Student: The target is an NYN domain-containing protein from Planomonospora, possibly just one domain of it: MRNLSQGRTVHLLDVENLVGAPRPALGEVVTMMRLYRRRVPAGGMDQYVAAVNHGAMLPVGLALAGIQLLVRSGRDGADEALREVIRLDHLHIRFERVVIGSGDGAFTDLADWLRGRGVQVVVVSRPGALSRRLRRTAGQVISLEPPLDLAA

The starting design is a 90-residue minibinder: MSLEEKVRNAKEEEQEELANELLKELGIEAEMTENTSQEEAKKIIKEVNKKLKEKYGMESKGSPLNPKGILNIYLDVIDKGKIAEIEKEQ

Where do they meet?

Tutor: The binder's fourth helix runs past the target's Arg8, on a strand, and Ile93 and Arg94, on a helix. Other binder residues meet the target's loops at Gly44 to Asp46 and at Gly66 and Ile67. None of these binders has been made or tested, so every structure and outcome here is a prediction.

Student: The first trial combines L75A and I83S, in the fourth helix. Leu75 rests against the target's Arg8, and Ile83 against its Ile93. If I dropped this pair, would I miss a better binder?

Tutor: No, predicted binding falls sharply, and the binder has no reliable placement. Shrinking these side chains probably removes useful packing, but we can't apportion the blame.

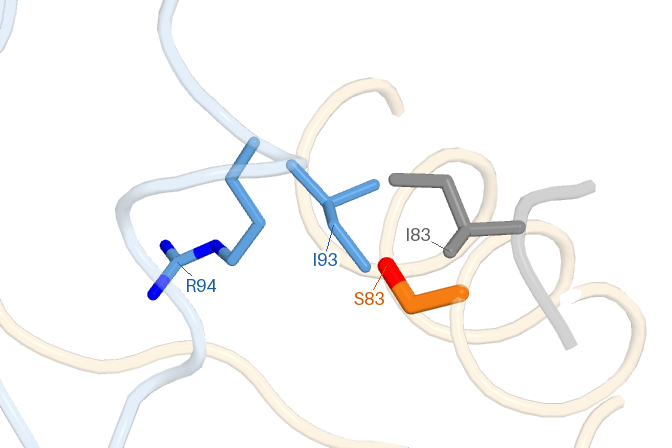
I83S near the target's Ile93 and Arg94, with the old side chain gray, the new one orange and target residues blue. The close-ups each come from a single predicted structure, whose polar contacts are dashed; some don't hold up in repeat predictions, and the text doesn't count them.

Student: Next come G62A and P64M, in a binder loop. Gly62 grazes the target's Gln68, and Pro64 lies against its Gly66 and Ile67. Is binding tighter or looser?

Tutor: Neither, it is predicted to be about the same, so we keep the starting design. Ala62 makes no consistent contact, while Met64 covers the same residues as proline. Another nonpolar side chain can apparently do that job.

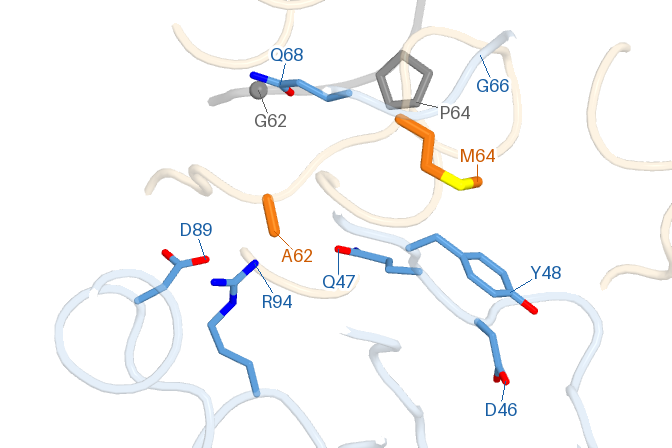
P64M and G62A, with target residues including Gln47, Gly66 and Gln68.

Student: Now Q15V with K68H. Gln15, in the second helix, hydrogen-bonds to the backbone of the target's Gly44. Lys68, in the fourth, bonds to the backbones of Gly44 and Asp46, and both pack against Met45. Gain, loss or no change?

Tutor: Essentially no predicted change, and the pair isn't adopted. Val15 has no stable contact, and His68 only brushes Gly44 and Met45. Elsewhere, the binder's Glu87 gains a hydrogen bond to the target's His90, which may offset the losses.

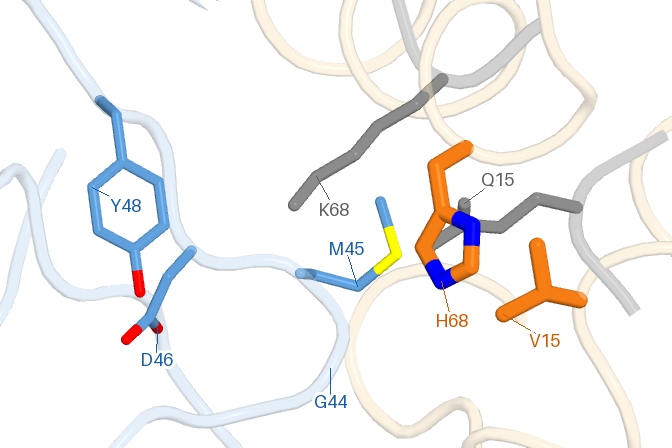
K68H and Q15V beside the target's Gly44, Met45 and Asp46.

Student: Does K68R alone improve the fit where Lys68 holds that target loop?

Tutor: No, predicted binding worsens. Arg68 keeps the charge but only skims Gly44, losing the backbone bonds and the Met45 packing. Its broad tip may fit poorly there. Histidine lost those bonds too, though alongside another change, so they may not be the whole explanation.

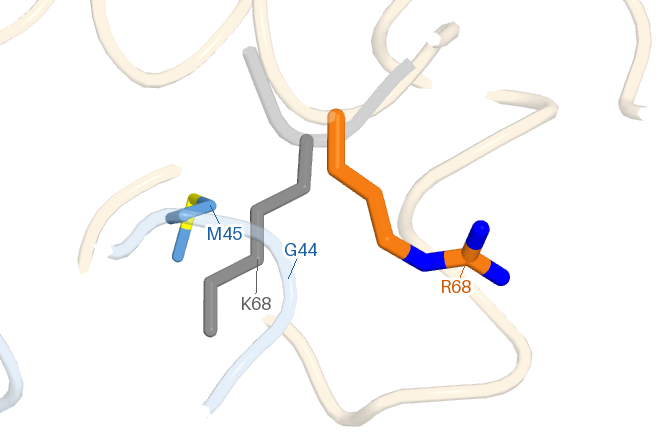
K68R near the target's Gly44 and Met45, with the old binder laid onto the new pose.

Student: How is binding affected by L75E, replacing the leucine that leans on the target's Arg8?

Tutor: Positively, in the prediction, and this becomes the best design so far. Glu75 forms a salt bridge with Arg8, while the binder's Asn72 loses its hydrogen bond to it. Pairing with the arginine's charge seems worth that trade.

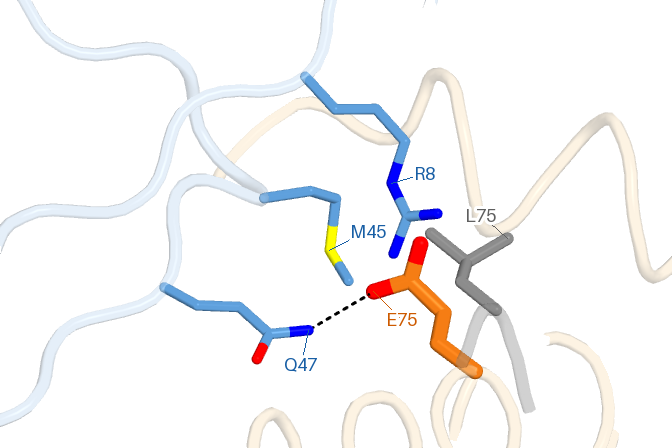
L75E with the target's Arg8, Met45 and Gln47.

Student: Does E75Q, at that salt bridge to Arg8, reduce affinity?

Tutor: Yes, predicted affinity drops steeply, with no dependable pose. Glutamine has nearly glutamate's shape but is neutral, which suggests the charge matters. Leucine was neutral too and held a pose, perhaps through nonpolar packing that glutamine supplies less well.

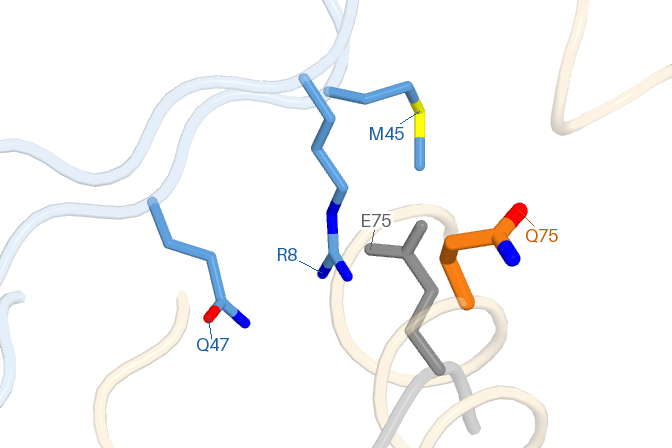
E75Q with the target's Arg8, Met45 and Gln47.

Student: A helical turn along, the binder's Asp79 forms salt bridges with the target's Arg8 and Arg94 and packs against Leu4 and Arg94. Would skipping D79N cost me a better binder?

Tutor: No, it is predicted to bind far worse, and its position on the target becomes uncertain. Asparagine preserves the size, so the likely problem is losing the negative charge between those arginines.

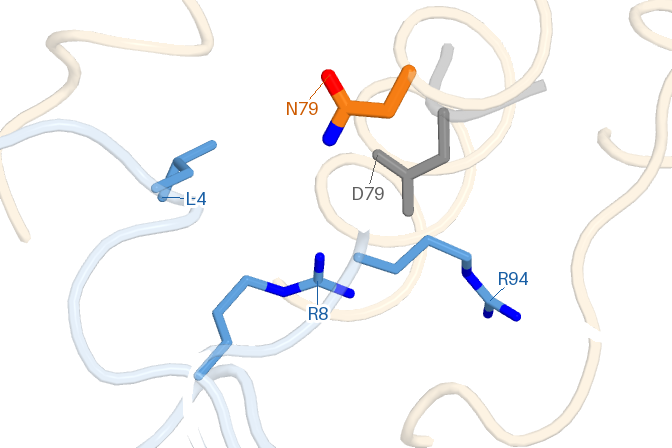
D79N among the target's Leu4, Arg8 and Arg94.

Student: With D79Y replacing the same bridging aspartate, is binding tighter or looser?

Tutor: Much looser, as modelled, again without a trustworthy pose. Aromatic rings can stack against arginine, but tyrosine lacks the charge and may also crowd the site. Both replacements point to a need for an acid.

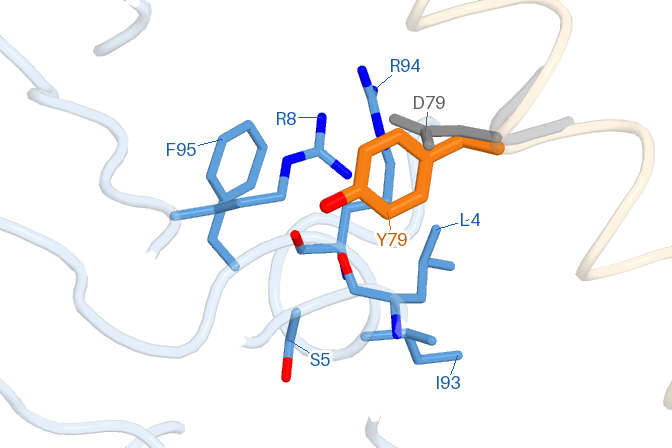
D79Y laid onto the earlier design's pose, with target residues including Leu4, Arg8 and Arg94.

Student: The next trial pairs V7I and S63K. Val7, in the first helix, just reaches the target's Met45, and Ser63, in a loop, has no regular contact. Gain, loss or no change?

Tutor: A predicted gain, so both join Glu75 in the best design so far. Ile7 still only grazes Met45, while Lys63 hydrogen-bonds to the target's Gln47 and Gln68. Lysine's reach is a plausible cause, though this trial can't separate the changes.

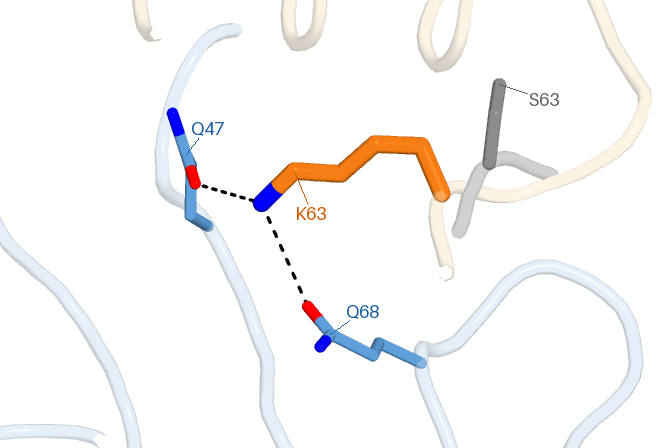
S63K with the target's Gln47 and Gln68.

Student: The binder's Ile73 is in the fourth helix and makes no steady contact with the target. Does I73A improve the fit?

Tutor: Yes, predicted binding improves, and we carry it forward. Ala73 has no steady contact either, so the contacts don't explain this. Alanine favors helices and might help this one settle, but that is conjecture.

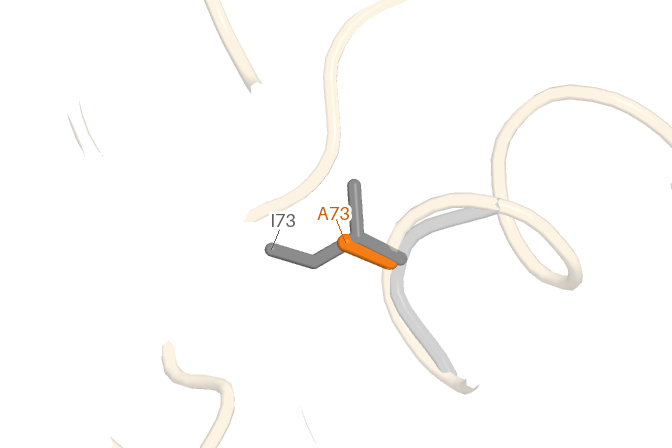
I73A, with no target residue close enough to draw.

Student: How is binding affected by G62D with I83L? Gly62 lightly touches the target's Gln68, and Ile83 now nestles against its Leu4, His90, Ile93 and Arg94.

Tutor: Very negatively, by the prediction, and no convincing pose emerges. Leucine branches differently and may fit that patch badly, or aspartate may disturb the binder's loop. Either change could be responsible, or both.

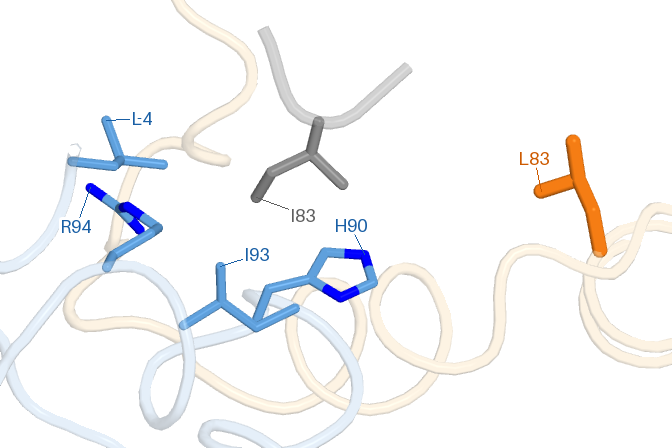
I83L laid onto the earlier design's pose, with the target's Leu4, His90, Ile93 and Arg94.

Student: Does P64E reduce affinity, where the proline sits against the target's Gly66 and Ile67?

Tutor: Yes, computed affinity falls greatly, and the binder can't be placed with confidence. Methionine was tolerated here alongside G62A, so losing proline's ring is probably not the main cause. More likely, a charge suits this nonpolar contact poorly.

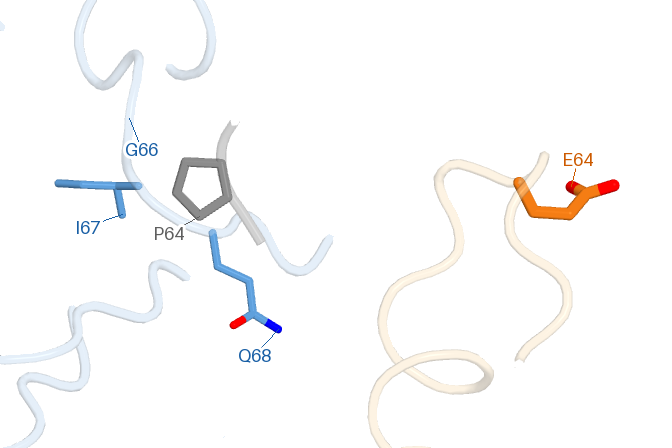
P64E laid onto the earlier design's pose, with the target's Gly66, Ile67 and Gln68.

Student: K63S restores serine where Lys63 bonds to the target's Gln47 and Gln68. If I left it out, would I miss a better binder?

Tutor: No, predicted binding declines. Ser63 makes no lasting contact, presumably being too short. Because Ile7 stays in place, this isolates a contribution from Lys63, while the value of V7I remains unknown.

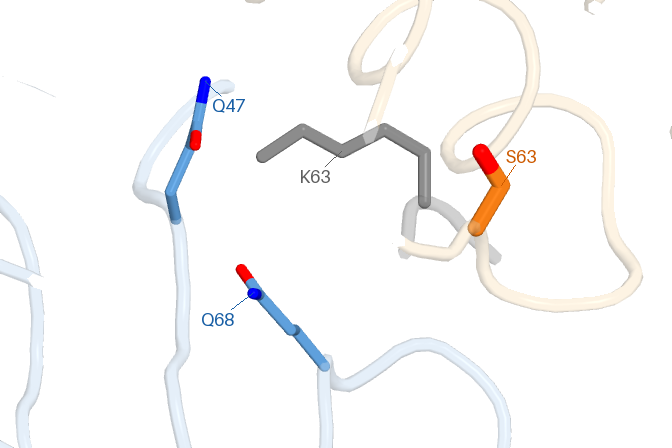
K63S with the target's Gln47 and Gln68.

Student: Met58 lies in a binder loop without a consistent target contact. Does M58V bind more tightly or more loosely?

Tutor: It is expected to bind about as well, so we keep methionine. Val58 also stays off the target. The binder's own Arg8 loses a hydrogen bond to the backbone of the target's Leu4, apparently at little cost.

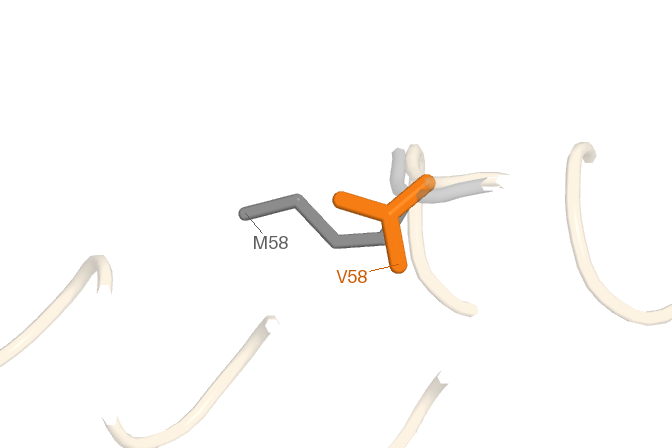
M58V, with no target residue near enough to show.

Student: The binder's Glu12, in the second helix, brushes the target's Gly44. Gain, loss or no change from E12D?

Tutor: A predicted loss. Asp12 brushes Gly44 too, so the contacts offer no explanation. Aspartate is generally less comfortable in helices, which might play a part.

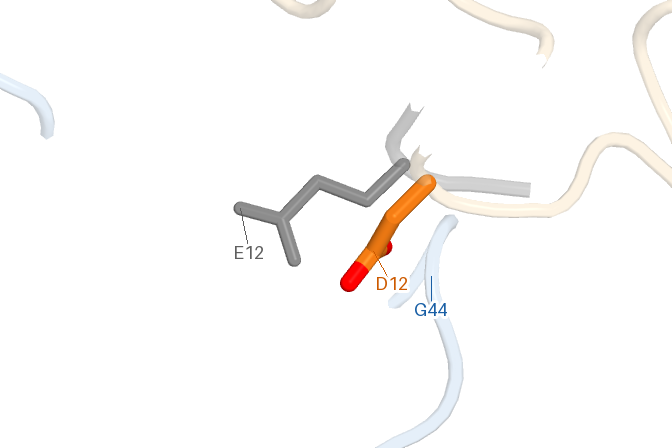
E12D beside the target's Gly44.

Student: Which design is best overall?

Tutor: The one carrying V7I, S63K, I73A and L75E. It is predicted to bind far better than the start, with a confidently modelled interface: MSLEEKIRNAKEEEQEELANELLKELGIEAEMTENTSQEEAKKIIKEVNKKLKEKYGMESKGKPLNPKGILNAYEDVIDKGKIAEIEKEQ

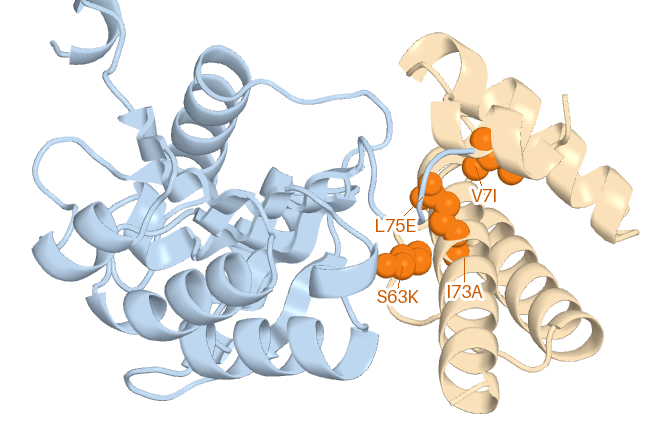
The final complex, with the target pale blue, the binder pale orange and side chains that differ from the start as orange spheres.

Student: So what does this target want from a binder?

Tutor: The predictions favor acids facing its arginines: Glu75 for Arg8, and Asp79 for Arg8 and Arg94. The binder's Asp76 also pairs with Arg94, though it was never varied. They favor a long hydrogen-bond donor, Lys63, reaching the target's Gln47 and Gln68, and lysine over arginine at binder position 68, against the Gly44 to Asp46 backbone.

Nonpolar contacts complete the modelled interface. The binder's Pro64 meets Gly66 and Ile67, its Ala10 and Leu71 meet Met45, and its Ile83 meets the patch around Ile93. Keeping Ile83 is prudent, although it was only changed in pairs. Ala73 and Glu12 are preferred for reasons the contacts don't reveal.

Above all, the predictions argue against swapping the acids at 75 and 79 for their neutral amides, putting tyrosine at 79, or placing a negative charge at 64.